Tuning a nanobody against the Crk-like SH2 domain

The target is the SH2 domain of human Crk-like protein: WYMGPVSRQEAQTRLQGQRHGMFLVRDSSTCPGDYVLSVSENSRVSHYIINSLPNRRFKIGDQEFDHLPALLEFYKIHYLDTTTLIEPA

The starting nanobody, numbered sequentially along its chain: QVQLQESGGGLVQAGGSLRLSCAASERIESLYRVGWYRQAPGKEREFVATISRGGGTEYADSVKGRFTISRDNAKNTVYLQMNSLKPEDTAVYYCAAAQLIGLRFYEYWGQGTQVTVSS

Here is the predicted structure of the unmutated complex.
Amino acid sequence: WYMGPVSRQEAQTRLQGQRHGMFLVRDSSTCPGDYVLSVSENSRVSHYIINSLPNRRFKIGDQEFDHLPALLEFYKIHYLDTTTLIEPA
Amino acid sequence: QVQLQESGGGLVQAGGSLRLSCAASERIESLYRVGWYRQAPGKEREFVATISRGGGTEYADSVKGRFTISRDNAKNTVYLQMNSLKPEDTAVYYCAAAQLIGLRFYEYWGQGTQVTVSS
Repeated sequence: WYMGPVSRQEAQTRLQGQRHGMFLVRDSSTCPGDYVLSVSENSRVSHYIINSLPNRRFKIGDQEFDHLPALLEFYKIHYLDTTTLIEPA
Repeated sequence: QVQLQESGGGLVQAGGSLRLSCAASERIESLYRVGWYRQAPGKEREFVATISRGGGTEYADSVKGRFTISRDNAKNTVYLQMNSLKPEDTAVYYCAAAQLIGLRFYEYWGQGTQVTVSS
């Protein structure tokens, strides 16, 4: 699921028109050191910043996680906004 | 939709100074991050400097001590002061902003302004 330095435009291209809940994680271009979770939803692609925290922890909004896999598993069960994660791209 | 317009580019002699401006269509103090990036011909776009909502700044190692990013909330503008310019600073400079609306993350880019540093 981790695509590295894939741009926002490339993430949009890979996910546009794909099944709802398909996702990838990429490096953030505008927020160095952070990541972006890109998700296909309702024939559109949504993007969510993943902030890096001390001790190799991560957060989206106010929700913190010990590592990226834990973050992804959490949002397969809980709504991230209007969607859950279903399968990696 | 945030729109960004760069200005202040031009031709300058090595050792000279320029100040770039990035005017935003929305209040810049509400943006998550605003920054400057540059792309020289045949090279990938590279990070130059950012300023966060809280005022924290970050710089690429290649420009530390020479470039200063700042903002003027009253003028809705972010500046990049470039001093001690070198020919290798020649590039198109882009302003970019990140915005959070709820949890959704948005990115916006300006059209770019050319900076040319002659020896």

Every structure and binding outcome here is a computed prediction, not a measurement.

Does combining p.Glu29Asp, p.Gly54Asp and p.Arg104His strengthen the binder's hold on the target? Prediction: yes, modelled binding strengthens. Binder Arg104 forms salt bridges with target Glu41 and Asp81 and a hydrogen bond to Ser46, whereas His104 rests against target Tyr48 and Asp81 and hydrogen-bonds to the latter. Positions 29 and 54 make no lasting contact, so the ring's fit is the likeliest cause, though it is not tested alone. This mutant becomes the parent sequence, the base for further substitutions.

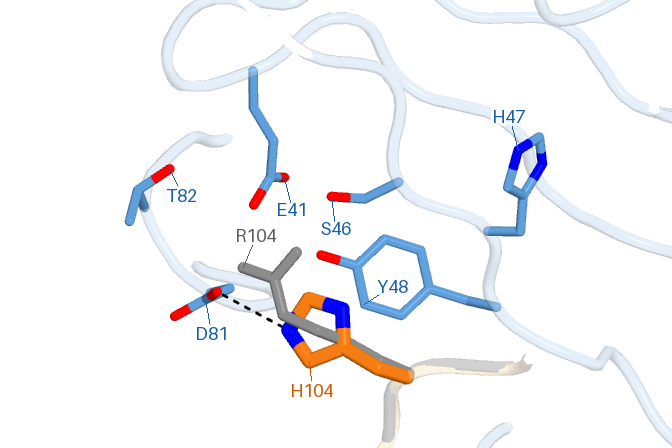
Binder p.Arg104His near target Glu41, Tyr48 and Asp81, with the old side chain gray, the new one orange and target residues blue. These views use one predicted model apiece and draw its polar contacts as dashes; the text goes by what most predictions agree on, which may be fewer bonds.

Is p.Arg33Ile with p.Gly56Ser positive, negative or null for affinity? Prediction: null, most likely. Binder Ile33 keeps arginine's contact with target Cys31 and adds Thr30, while position 56 stays out of the interface. Binder Leu100 loses target Ile49, perhaps offsetting the gain. The parent sequence stays.

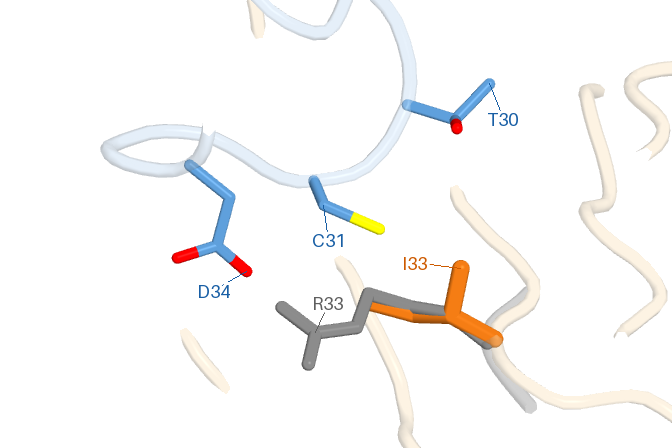
Binder p.Arg33Ile beside target Thr30, Cys31 and Asp34.

Should p.Arg33Ile with p.Glu58Lys be considered a downgrade from the parent sequence? Prediction: no, a large upgrade. Binder position 33 still meets target Cys31, and Tyr37 shifts its packing from target Ser29 to Thr30. Comparison with the previous mutant points toward Lys58, but like glutamate it only grazes target Pro32, so the contacts do not explain the gain. Both substitutions carry forward.

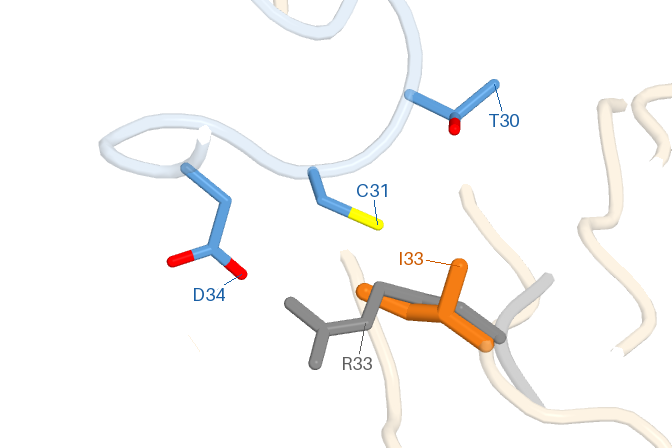
Target Thr30, Cys31 and Asp34 around binder p.Arg33Ile.

With p.Tyr32Leu, p.His104Arg and p.Glu107Trp, would the binder hold on more firmly? Prediction: no, far less firmly. In the parent sequence, these three positions hydrogen-bond to target Asn51, Asp81 and Thr30, respectively. The mutant cannot be placed reliably on the target, so its contacts are unknown and no single substitution can be blamed.

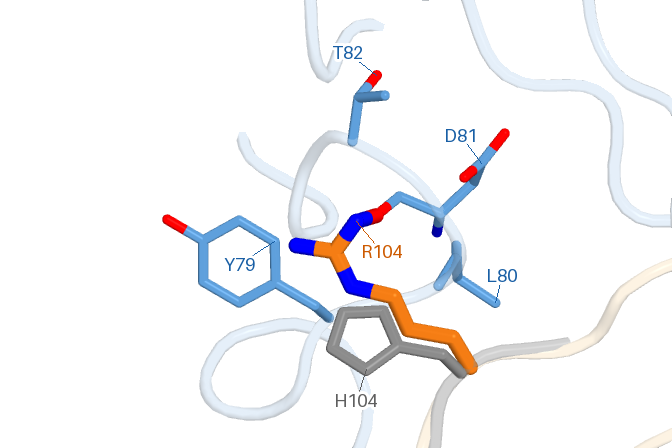
Binder p.His104Arg near target Tyr79, Leu80 and Asp81, with the parent overlaid on the mutant's pose.

Before p.Ile33Met and p.Phe105Met go on an order sheet, do they hurt binding? Prediction: yes, modelled binding suffers badly. Binder Met33 still touches target Cys31. Binder Phe105 nestles among target Cys31, Val36, His47, Tyr48 and Ile49, but Met105 retains only the Ile49 packing and the backbone hydrogen bonds to Arg8 and His47. A flexible chain probably fills this pocket less well than a flat ring.

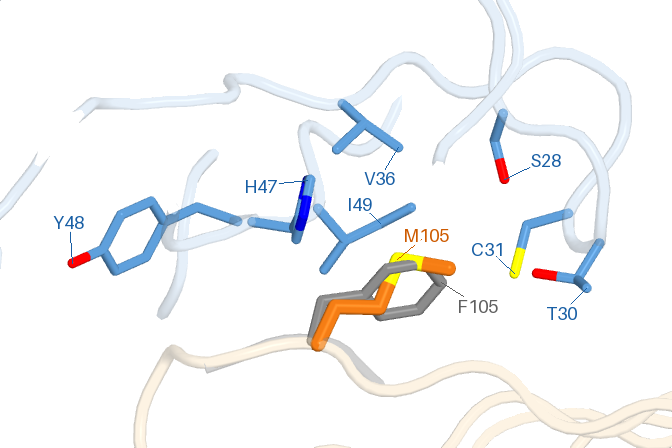
Binder p.Phe105Met among target Cys31, Val36, His47, Tyr48 and Ile49.

Do p.Ile33Ala, p.Val34Met and p.His104Arg tighten the binder's grip? Prediction: no, computed binding gets much weaker. Binder Ala33 only skims target Cys31, which isoleucine presses against, and position 34 has no stable contact either way. Binder Arg104 recovers its salt bridges but gives up target Tyr48 and sits near target Arg44. Lost packing and repulsion between positive charges may both contribute.

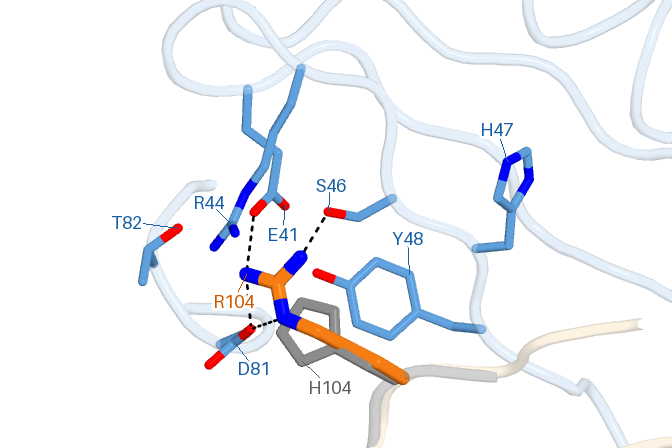
Binder p.His104Arg with target Glu41, Arg44, Tyr48 and Asp81.

How do p.Ile33Ala and p.Ala98Val rate for affinity: positive, negative or null? Prediction: negative, most likely. Shortening binder residue 33 removes its contact with target Cys31, and Val98 merely brushes target Thr30 and Cys31, apparently too little to compensate. Binder Glu107 also loses its hydrogen bond to the target's Thr30 backbone.

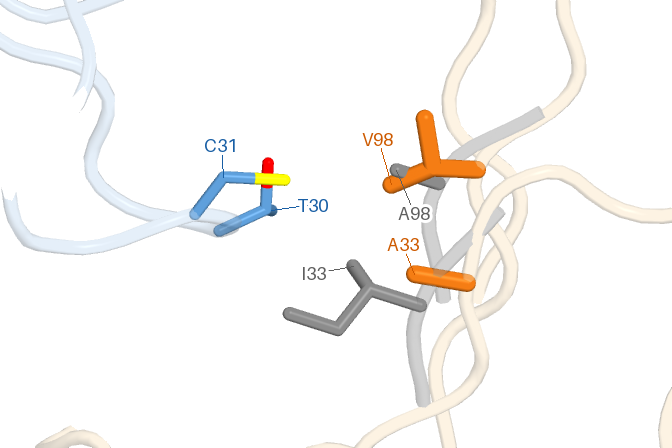
Binder p.Ile33Ala and p.Ala98Val beside target Thr30 and Cys31.

Is the mutant with p.Ile33Arg and p.Ala98Pro a step down from the parent sequence? Prediction: no, a step up. Binder Pro98 sits against target Thr30 and Cys31, a loop that alanine hardly reaches. The restored Arg33 keeps the Cys31 contact and forms a salt bridge with target Asp34, absent in the starting design. Proline's rigid ring may both fill a gap and help position the arginine. Both substitutions join the parent sequence.

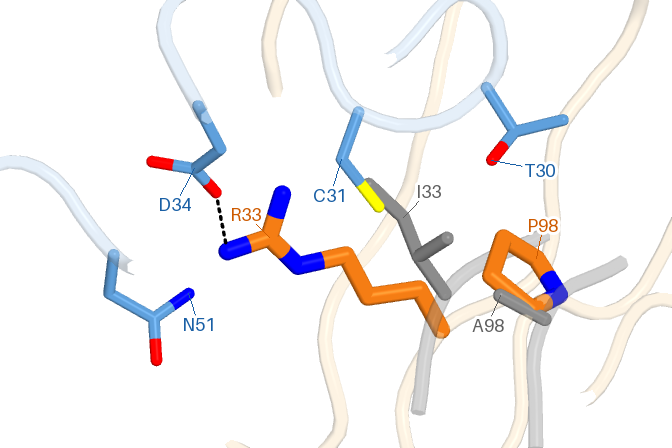
Binder p.Ile33Arg and p.Ala98Pro near target Thr30, Cys31 and Asp34.

Would p.Pro98Gly and p.Leu103Ile give a firmer hold? Prediction: no, a far looser one is expected. Binder Gly98 gives up most of proline's packing, and Arg33 loses its bridge to target Asp34. Binder Ile103 keeps target Tyr48 but misses Ile60, which leucine reaches. Glycine's flexibility could add to the cost.

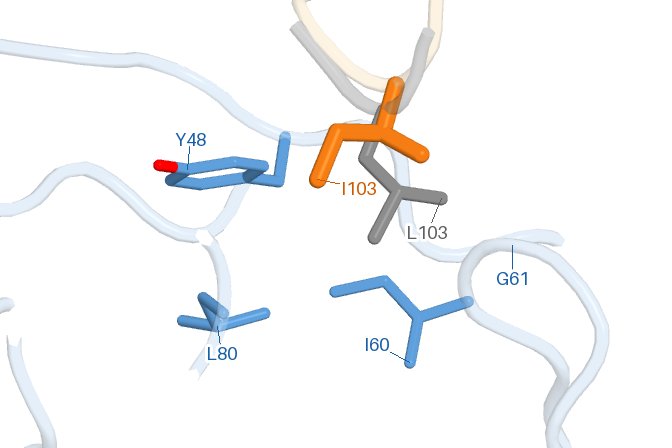
Binder p.Leu103Ile beside target Tyr48, Ile60 and Leu80.

Would ordering p.Pro98Ala with p.His104Lys mean sacrificing binding? Prediction: yes, modelled binding drops sharply. Binder Ala98 scarcely reaches target Thr30 and Cys31, and the bridge to target Asp34 again disappears along with the proline. Binder Lys104 keeps target Tyr48 and gains salt bridges to Glu41 and Asp81, yet these new charge pairs do not rescue the mutant.

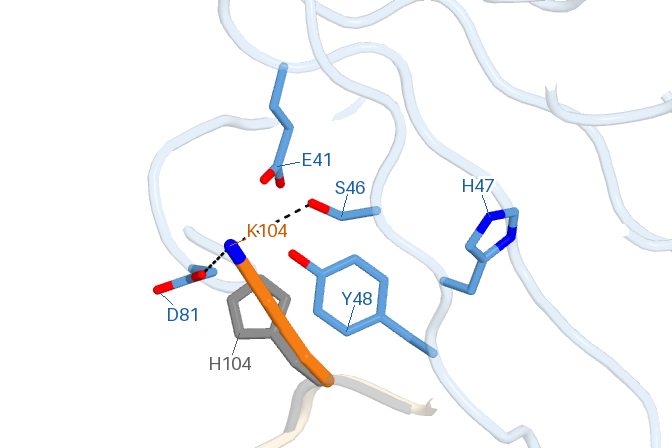
Binder p.His104Lys among target Glu41, Ser46, Tyr48 and Asp81.

Does pairing p.Phe105Leu with p.Glu107Asp strengthen binding? Prediction: no, it is expected to weaken greatly. No trustworthy pose emerges. Leucine may underfill the pocket that binder Phe105 occupies, and aspartate may be too short to reach target Arg8 and Thr30 as Glu107 does, but both ideas are inferences from the parent structure.

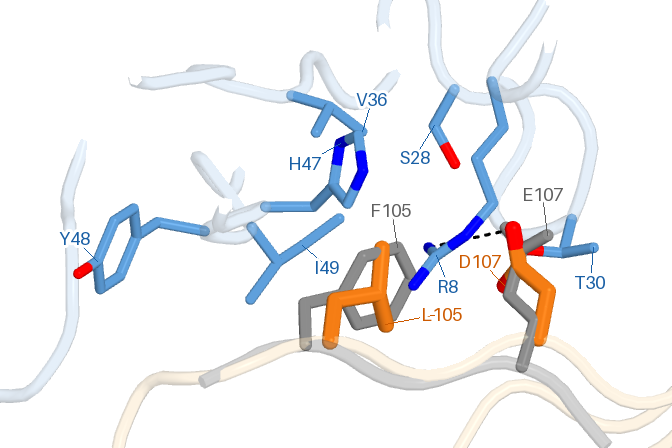
Binder p.Phe105Leu and p.Glu107Asp with target Arg8, Thr30, Val36 and His47.

Taken together, are p.Tyr32Trp, p.Arg33Leu and p.Phe105Tyr positive, negative or null for affinity? Prediction: strongly negative, most likely. Binder Trp32 loses tyrosine's hydrogen bond to target Asn51, and Leu33 loses both target Cys31 and Asp34. Binder Tyr105 keeps most of the ring's packing and adds hydrogen bonds to target Ser28 and Thr30, but no longer lies against Cys31. The looser fit around that cysteine may matter.

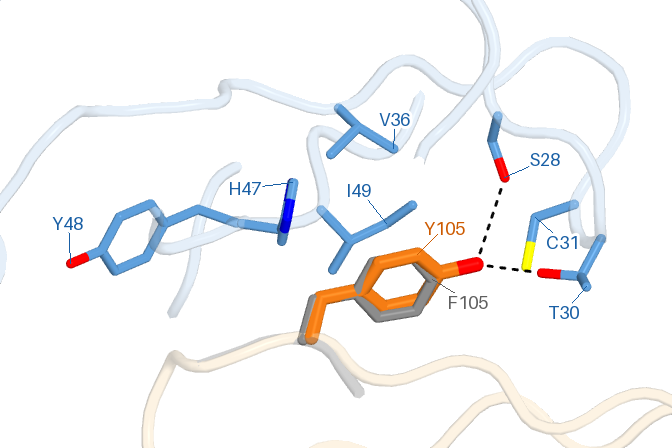
Binder p.Phe105Tyr near target Ser28, Thr30, Cys31 and Val36.

Should p.Asp54Gly with p.Phe105Tyr count as a downgrade? Prediction: yes, a large one. The mutant's placement is too uncertain to read contacts from. Binder Asp54 has no regular partner on the target, so suspicion falls on tyrosine's extra hydroxyl, which may crowd the Phe105 pocket, although the substitutions are not separated.

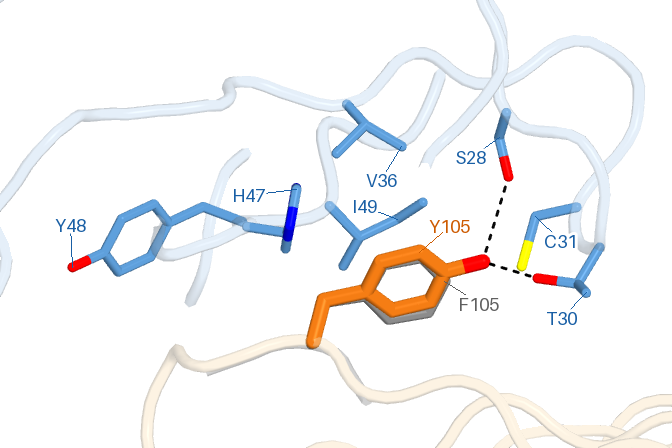
Target Val36, His47, Tyr48 and Ile49 with binder p.Phe105Tyr.

If the binder carried p.Arg33Ala, p.Gly56Ser and p.His104Lys, would it hold more firmly? Prediction: no, less firmly. Binder Ala33 loses target Cys31 and Asp34, and Ser56 makes no lasting contact. Binder Lys104 still lies against target Tyr48 and forms a salt bridge with Asp81, which seems insufficient to make up for the losses.

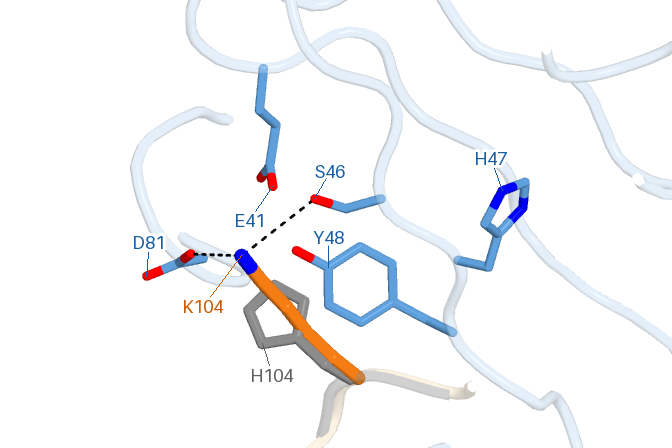
Binder p.His104Lys beside target Ser46, Tyr48 and Asp81.

Before p.Tyr32Gln and p.Glu107Tyr go out for synthesis, do they harm binding? Prediction: yes, computed binding suffers severely. They replace the binder side chains that hydrogen-bond to target Asn51 and Thr30. A bulky ring may not fit where glutamate sits, but without a dependable pose the cause stays open.

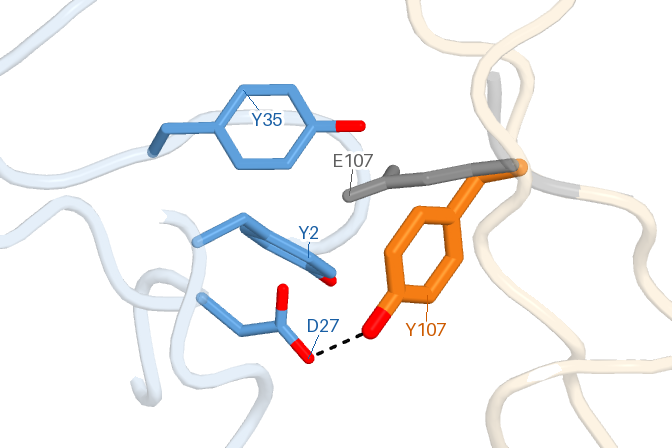
Binder p.Glu107Tyr near target Tyr2, Asp27 and Tyr35, with the parent overlaid on the mutant's pose.

Do p.Val34Ile, p.Lys58Glu and p.His104Arg improve the hold on the target? Prediction: no, modelled binding is much weaker. Binder position 34 remains uninvolved, and Glu58 actually touches target Pro32 more than lysine does. Binder Arg104 again trades target Tyr48 for salt bridges close to the like-charged Arg44, while binder Arg33 loses target Asp34. Either reversal, at 58 or 104, could contribute.

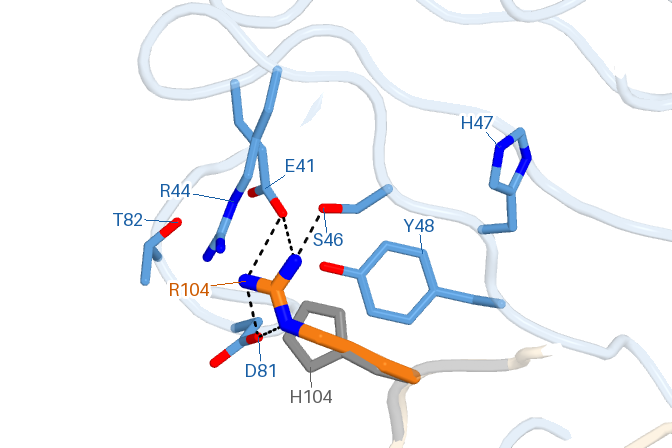
Binder p.His104Arg near target Glu41, Arg44, Ser46 and Asp81.

Is the effect of p.Leu103Phe with p.Phe105Val on affinity positive, negative or null? Prediction: very negative, most likely. Binder Phe103 adds contact with target Gly61 and a backbone hydrogen bond to Ile49. The smaller Val105 keeps most of phenylalanine's partners but misses target Cys31, and the binder's links to target Asn51, Asp34 and the Thr30 backbone break. These losses plausibly outweigh the gains.

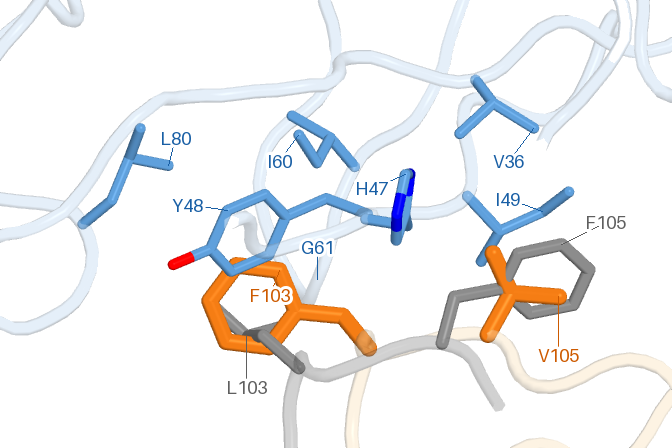
Binder p.Phe105Val and p.Leu103Phe among target Val36, Tyr48, Ile49, Ile60 and Gly61.

Is the mutant with p.Tyr32His, p.Pro98Phe and p.Tyr106Lys a downgrade from the parent sequence? Prediction: yes, a steep one. In the parent, Tyr32 bonds to target Asn51, Pro98 fits against Thr30 and Cys31, and Tyr106 just grazes Arg8. Phenylalanine may be too large for proline's space, but there is no credible pose to confirm it.

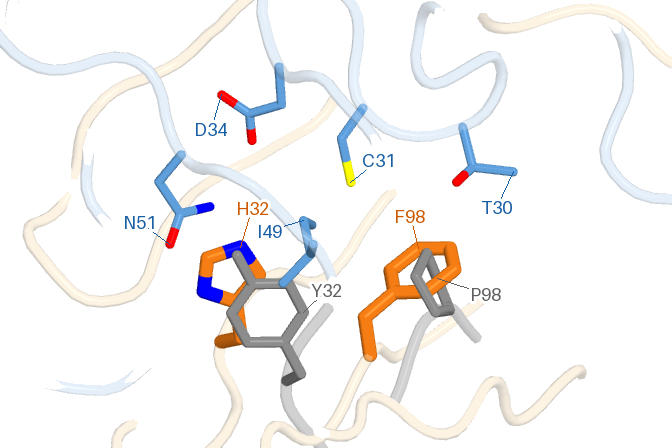
Binder p.Tyr32His and p.Pro98Phe with target Thr30, Cys31 and Asn51.

The best design overall is the parent sequence established by p.Ile33Arg and p.Ala98Pro: QVQLQESGGGLVQAGGSLRLSCAASERIDSLYRVGWYRQAPGKEREFVATISRDGGTKYADSVKGRFTISRDNAKNTVYLQMNSLKPEDTAVYYCAAPQLIGLHFYEYWGQGTQVTVSS

It differs from the start by p.Glu29Asp, p.Gly54Asp, p.Glu58Lys, p.Ala98Pro and p.Arg104His. It is predicted to bind far better, with a confidently modelled interface.

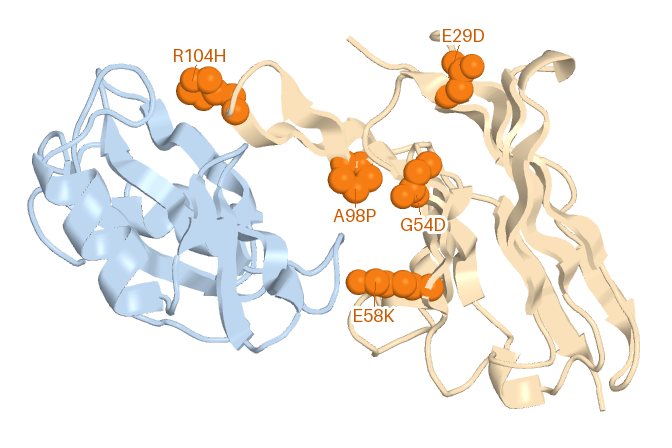
The final complex, with the target pale blue, the binder pale orange and side chains that differ from the start as orange spheres.

The predictions favor a binder centered on Phe105, whose ring fills the pocket between target Cys31, Val36 and the His47 to Ile49 strand while its backbone pairs with His47. Alongside it, they favor hydrophobic Leu100 and Leu103 against target Ile49, Tyr48 and Ile60, and a compact, hydrogen-bonding His104 against Tyr48 and Asp81.

Around the target's Thr30 to Asp34 loop, they favor rigid Pro98 together with positively charged Arg33, supported by the binder's framework aromatics Tyr37, Phe47 and Trp109. Binder Tyr32 and Glu107 supply hydrogen bonds to target Asn51 and Thr30, and Lys58 seems worth keeping although its contacts do not say why.

The predictions disfavor mutants that replace binder Phe105, Tyr32, Glu107 or Pro98, shrink residue 33 to alanine, or put arginine or lysine at 104, though each change is seen only in combination. On this target, preserving close packing appears to count for more than adding salt bridges or hydrogen bonds.